# Residue replacements in a minibinder against a dynein light chain

The target was the 11 kDa light chain of flagellar outer arm dynein from *Chlamydomonas reinhardtii*.

Target sequence: MADEKEQQGEQGYQLQSQHFYKIITSYMPESFEQDAVQIALIAVDKYRQLKDIAFYIKHEYDKKYPGSGKATEGVYHCIVGKSFASAVSHETRQFIHMKVDTYHVILWKSKDTPFTPGGE

Starting binder sequence: ESVREAAERIAREAKERGFDVILLDSEDNPNEMFVIVTIGKKTYLITIEKIDGKFEIEAEFENQ

Predicted structure:
């Protein structure tokens, strides 16, 4: 779009290149999904190594969604690869699989652990 | 035993131990599968590939 979009959300970073993305599977709220896409675009723009891209996404996502702070709450994880096709199965709370350029990005929230002994 | 059967067994064993598991196909190689296992706050990527009838299994971890 050739419009004048006001500055919003992730501040300060301008993409240096044009990137393409496709959401393959998403089990998370729309705003969480859009944030994941935006952060992944920045990561691919800044870095070329799979582990650097994954590290950036995980840590930026943690900053935006720090959770409740409870020790039993699941946490976000990110893996980036070039050969992933589709998730055959997953047992996660939130999950997104997207392709950004040639990279497959898997970002998910692990399950909460059970309450401490004595609780349900 | 096929690559898929081996990957499903590894995923099942990890799940039985209470770990979060993601099982993934390979886009480019029908003889390759991936198992992502979360143990505590660490994530491991297990790559299973069958080359010339032999399994090659590699595990990588990144989190400390």
């Amino acid at each position: 779009m050739a419009d004048e979009k006001e500055q919003q959300g992730e501040q300060g970073y301008q993409l240096q290149s044009q990137h393409f993305y496709k959401i393959i599977t998403s089990y998370m709220p729309e705003s969480f999904e859009q944030d994941a896409v935006q952060i992944a675009l920045i990561a691919v723009d800044k870095y070329r190594q799979l582990k650097d891209i994954a590290f950036y996404i995980k840590h930026e996502y943690d900053k935006k969604y720090p959770g409740s702070g409870k020790a039993t709450e699941g946490v976000y994880h990110c893996i980036v690869g070039k050969s992933f096709a589709s998730a055959v199965s997953h047992e996660t709370r939130q999950f997104i699989h997207m392709k950004v350029d040639t990279y497959h990005v898997i970002l998910w929230k692990s399950k909460d652990t059970p309450f401490t002994p004595g609780g349900e | 035993e096929s690559v898929r059967e081996a990957a499903e067994r590894i995923a099942r064993e990890a799940k039985e131990r209470g770990f979060d598991v993601i099982l993934l196909d390979s886009e480019d190689n029908p003889n390759e599968m991936f198992v992502i296992v979360t143990i505590g706050k660490k994530t491991y990527l297990i790559t299973i590939e069958k080359i010339d009838g032999k399994f090659e299994i590699e595990a990588e971890f990144e989190n400390q």

All structures and binding effects here were computed rather than measured, and may be mistaken.

## 1. L23V

The predicted binding verdict for L23V was essentially steady. In the binder's first strand, both leucine and valine lay against target V88 and made backbone hydrogen bonds with target V88 and S89. Strand pairing uses main-chain atoms, which probably explains why a shorter side chain was tolerated. The starting design was retained.

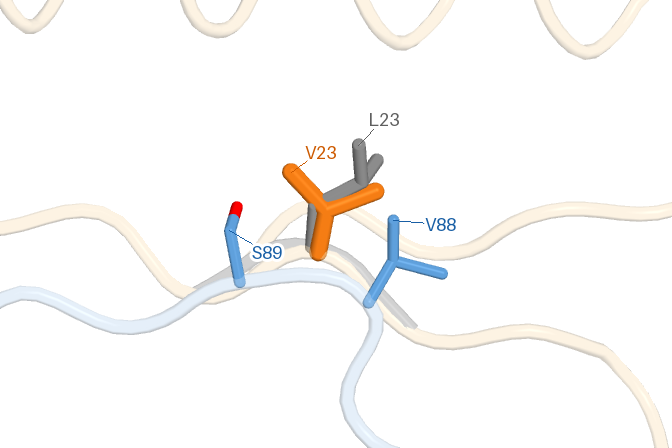
Binder replacement L23V beside target V88 and S89, with the old side chain gray, the new one orange and target residues blue. Each close-up shows one of several predicted models, with close polar atoms joined by dashes; the text follows the consensus of the predictions, so the two can differ.

## 2. V21H + I22Q + D25W

Once V21H + I22Q + D25W was made, the binder was predicted to grip far more loosely than the starting design. All three positions lay in the first strand. Binder V21 had only grazed the target, I22 had nestled among target H90, T92, F95 and W108, and D25 had paired with the backbone of target A85 and S86.

The mutant could not be placed reliably on the target and was discarded. A polar glutamine among aromatic rings may have been costly, but no replacement could be blamed individually.

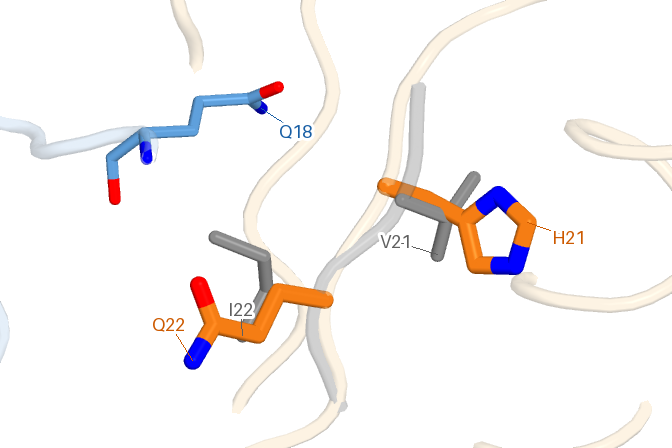
Binder replacements I22Q and V21H with target Q18, the old binder overlaid on the new pose.

## 3. E62Q

The E62Q mutant's predicted engagement with the target intensified slightly. In a loop near the binder's end, glutamate had made marginal contact with target K51, whereas glutamine rested against target I79. Binder Q64 also gained a backbone hydrogen bond to target H59. A neutral amide plausibly suited the nonpolar isoleucine better than a charge would. This became the best design so far.

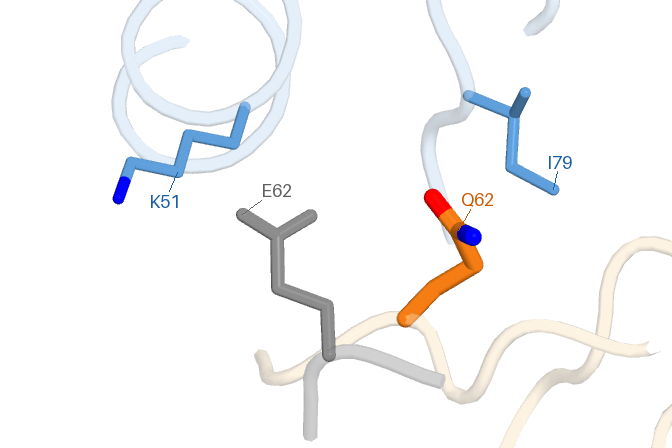
Binder replacement E62Q with target K51 and I79.

## 4. I22Q + F34S + I36V

For I22Q + F34S + I36V, the computed verdict was little change in binding. Binder I22 had occupied the pocket around target F95 and W108. In the second strand, binder F34 had met target S83 and F84, and binder I36 had met target I79 and W108.

The mutant adopted a different pose: its Q22 hydrogen-bonded to target S17, its S34 skimmed target T102, and its V36 contacted target H19 and F20. The similar outcome therefore did not show that the original site tolerated these replacements, and none was kept.

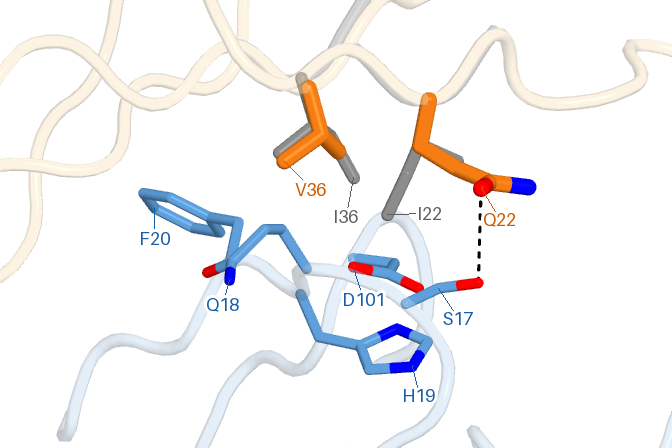
Binder replacements I22Q and I36V with target S17, H19 and F20, the old binder overlaid on the new pose.

## 5. K15L + L23V + T43V

With K15L + L23V + T43V in place, the modelled grip was tighter than that of the best design so far. In the binder's helix, K15 had contacted target E91, while leucine leaned on target H90. Binder V23 kept its backbone pairing with target V88 but lost that with S89, and binder V21 now paired with target H90.

In the third strand, binder T43 had hydrogen-bonded to target H77. Valine gave up that bond but sat against target H77, I79 and W108. Exchanging a hydroxyl for a methyl may have suited this largely nonpolar patch, although its contribution was not isolated. All three replacements were carried forward.

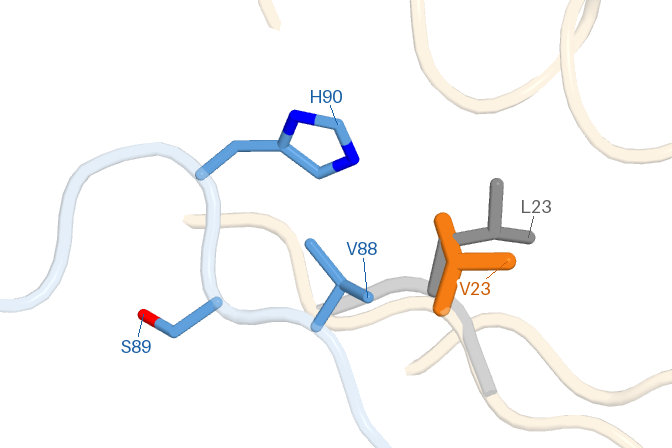
Binder replacement L23V with target V88, S89 and H90.

## 6. F19Y + L24A + K41Y

The F19Y + L24A + K41Y mutant's computed engagement remained about steady. Binder loop position 19 only brushed target K111 with either ring. In the first strand, binder L24 had reached target F84, A87 and I106, but alanine reached only A87. Binder loop position 41 exchanged contact with target V75 for a faint touch on H77. The contacts did not explain why these losses cost so little, and the replacements were not retained.

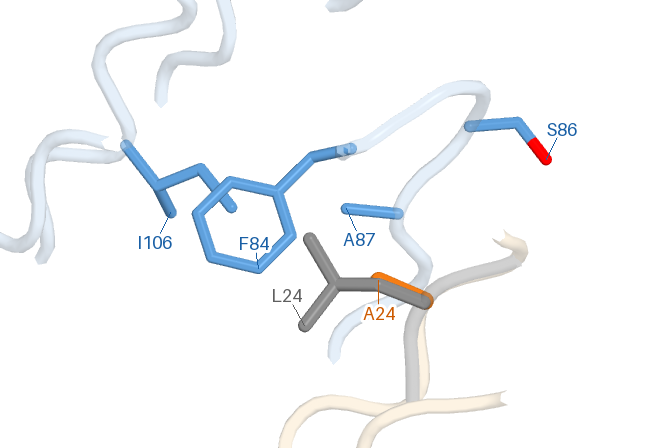
Binder replacement L24A with target F84, A87 and I106.

## 7. G40Y

The verdict on G40Y was improved predicted binding. Glycine in this binder loop had scarcely reached target S110, whereas tyrosine lay against target T113. Binder D20 also gained contacts with target E91 and T92, and binder I22 with target T92. The ring probably helped by supplying a contact surface where there had been no side chain. G40Y joined the best design so far.

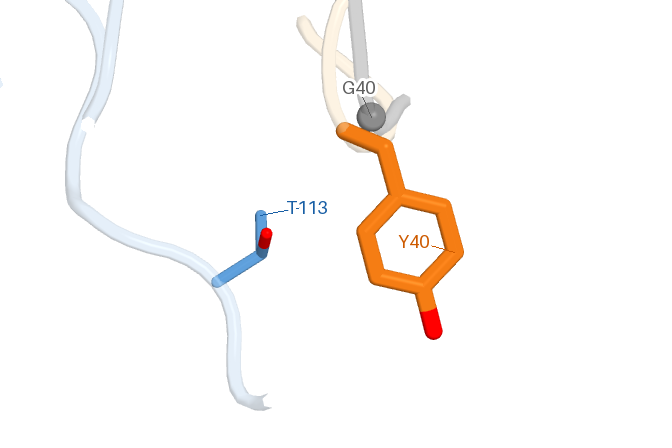
Binder replacement G40Y with target T113.

## 8. F34I + K41F + L45F

Once F34I + K41F + L45F was introduced, the expected grip was far looser than that of the best design so far. Isoleucine at binder strand position 34 nearly lost contact with target F84. Binder K41 had touched target V75 and hydrogen-bonded to the backbone of A71, while phenylalanine instead met target E73, G74, T113 and P117. Binder position 45, in the third strand, went from no consistent contact to touching target I79.

The new contacts apparently could not offset the lost aromatic pairing and hydrogen bonding, though the individual effects were not separated. The mutant was set aside.

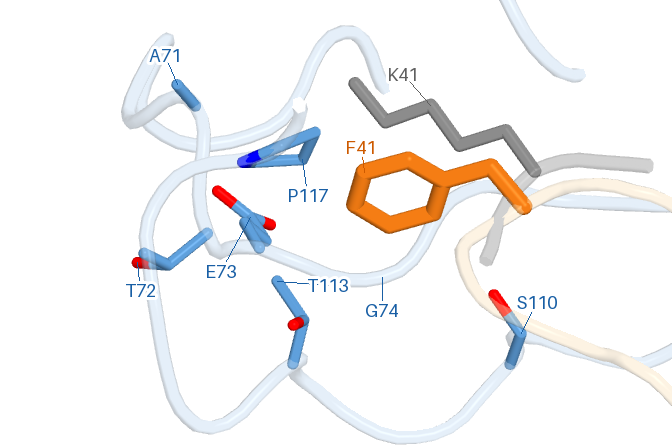
Binder replacement K41F with target A71, E73, G74, T113 and P117.

## 9. V21F

The V21F mutant's modelled engagement faded. Valine in the binder's first strand had paired with the backbone of target H90. Phenylalanine spread across target S89, H90 and E91, and the pairing moved to E91. Binder L15 lost contact with target H90, and binder G18 lost its hydrogen bond to target K111. The bulky ring may have displaced this end of the strand, and valine stayed.

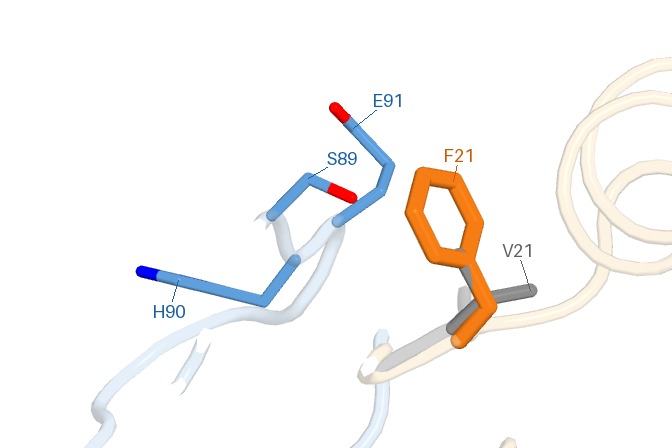
Binder replacement V21F with target S89, H90 and E91.

## 10. I36Y

For I36Y, the predicted verdict was greatly worsened binding. From the binder's second strand, isoleucine had contacted both target I79 and W108, but tyrosine kept only I79. Binder D20 also lost its snug contacts with target E91 and T92 while remaining near the like charge of E91. A long ring with a polar tip probably fitted this nonpolar site poorly. Isoleucine was kept.

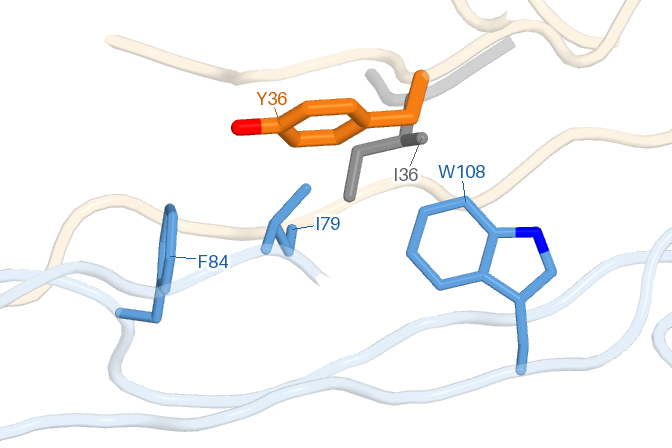
Binder replacement I36Y with target I79, F84 and W108.

## 11. I22M

After I22M, the binder was predicted to hold the target far more loosely than the best design so far did. Methionine at this first-strand position preserved contacts with target S89, F95 and W108, but exchanged T92 for I106. Binder L15 and D20 both lost packing against target E91. Hydrophobicity alone seemed insufficient: isoleucine branches near the backbone and favors strands, whereas methionine is longer and more flexible. The replacement was dropped.

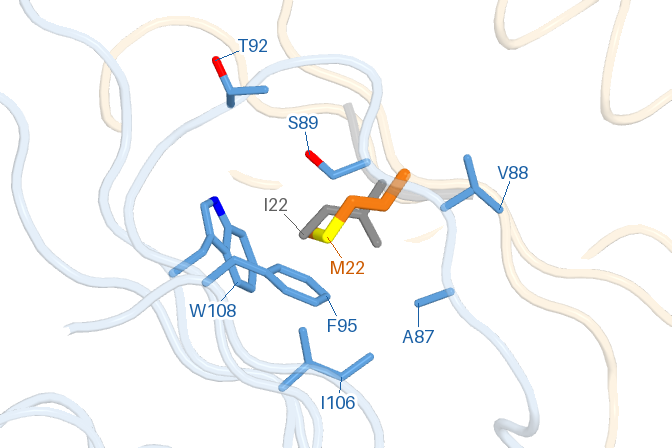
Binder replacement I22M with target S89, T92, F95, I106 and W108.

## 12. I22R + V23Y + F34W

The I22R + V23Y + F34W mutant's predicted engagement faded sharply, and its pose changed. Binder position 22 left its pocket for target F20, and binder position 23 lost its pairing with target V88 without finding a stable partner. Binder position 34 moved from target F84 to F20, Y21, K22 and K99. The cost of burying arginine and fitting larger rings may have disfavored the original strand arrangement. None was carried forward.

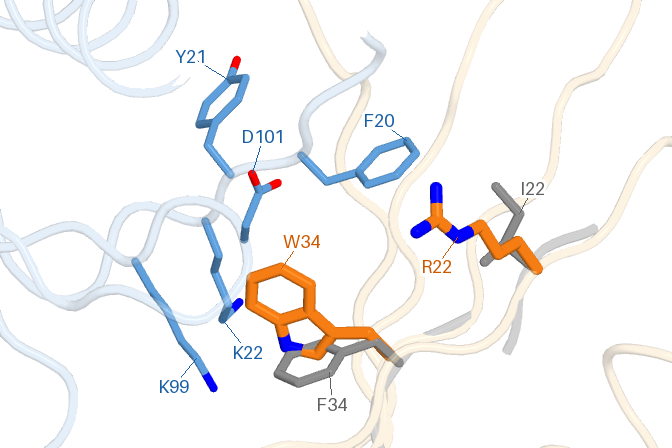
Binder replacements I22R and F34W with target F20, Y21, K22 and K99, the old binder overlaid on the new pose.

## 13. D20N

The computed verdict for D20N was worsened binding. Asparagine in this binder loop kept aspartate's contact with target K111 and the hydrogen bond to its backbone, but lost target E91 and T92. Binder G18 also lost its hydrogen bond to target K111. Since the side chains are similar in size, the charge may have helped position the loop near that lysine. Aspartate remained.

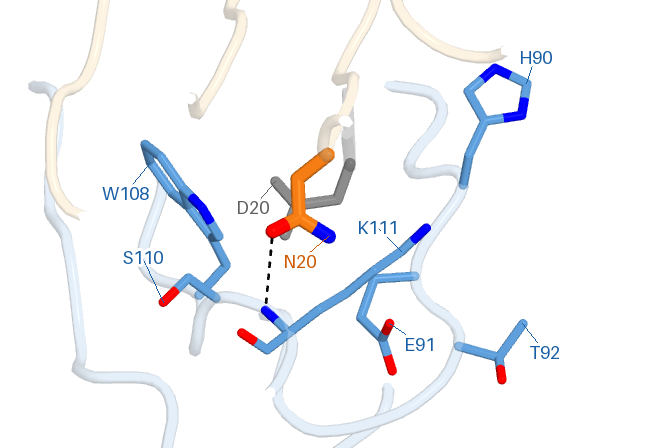
Binder replacement D20N with target E91, T92 and K111.

## 14. D20L + Y40N + Q64L

Once D20L + Y40N + Q64L was made, the modelled grip was far looser than that of the best design so far. All three lay in binder loops. Binder L20 contacted target T92, W108 and S110 but lacked aspartate's hydrogen bond to target K111. Binder position 40 left target T113 for the tail from P117 to E120, forming hydrogen bonds there. Binder Q64 had hydrogen-bonded to target H77 and C78, whereas leucine rested on target K58.

Leucine side chains cannot form hydrogen bonds, so lost polar anchors may have contributed, though no single cause was isolated. The mutant was rejected.

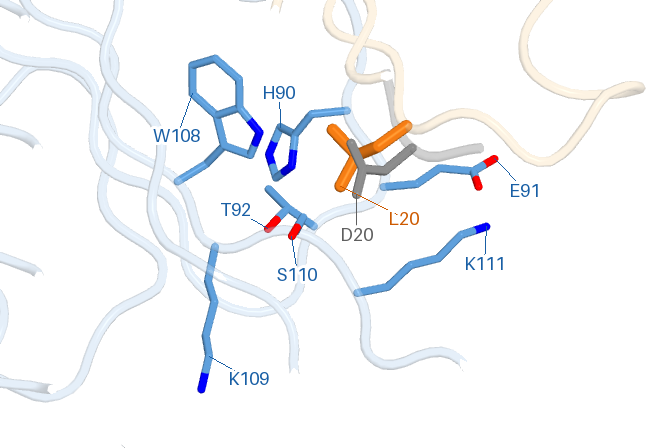
Binder replacement D20L with target T92, W108, S110 and K111.

## 15. S26N

The S26N mutant's expected engagement weakened. At this position in the binder's first strand, both residues only grazed target S83 and A85, so local contacts did not explain the result. Elsewhere, binder Y40 lost contact with target T113, suggesting an indirect effect. Serine was retained.

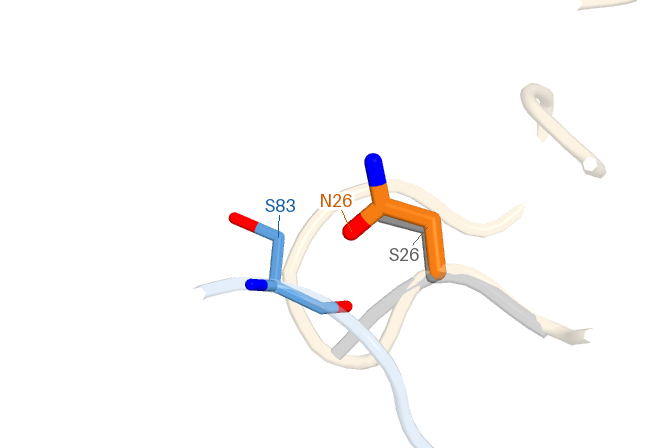
Binder replacement S26N with target S83.

## The resulting design and what the target wants

The best design overall was mutant 7, carrying K15L + L23V + G40Y + T43V + E62Q. It was predicted to bind far better than the starting design, and its interface was modelled with confidence.

Final binder sequence: ESVREAAERIAREALERGFDVIVLDSEDNPNEMFVIVTIYKKVYLITIEKIDGKFEIEAEFQNQ

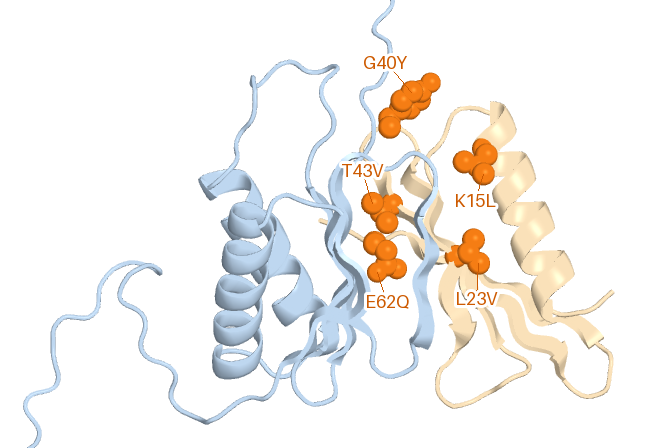
The whole final complex, with the target pale blue, the binder pale orange and side chains that differ from the start as orange spheres.

The predictions favored a binder whose V21, V23, D25 and E27 paired through their backbones with the target segment from S83 to H90. Beside this pairing, they favored branched nonpolar side chains: binder I22 against target F95 and W108, and binder I36 and V43 against target I79 and W108. Binder L24 and F34 covered target F84, although neither was tested alone.

At the edges, the predictions favored aspartate at binder position 20 beside target K111, tyrosine at 40 against target T113 and, slightly, neutral glutamine at 62 near target I79. Binder L15, V23 and V43 earned their place only as a group, while binder K41 and Q64 supplied hydrogen bonds that were probably worth preserving.

The predictions argued against aromatic bulk at binder positions 21 and 36, methionine at 22, loss of the charge at 20, and asparagine at 26. Every combination that put a polar or charged residue at binder position 22 also lost the original pose.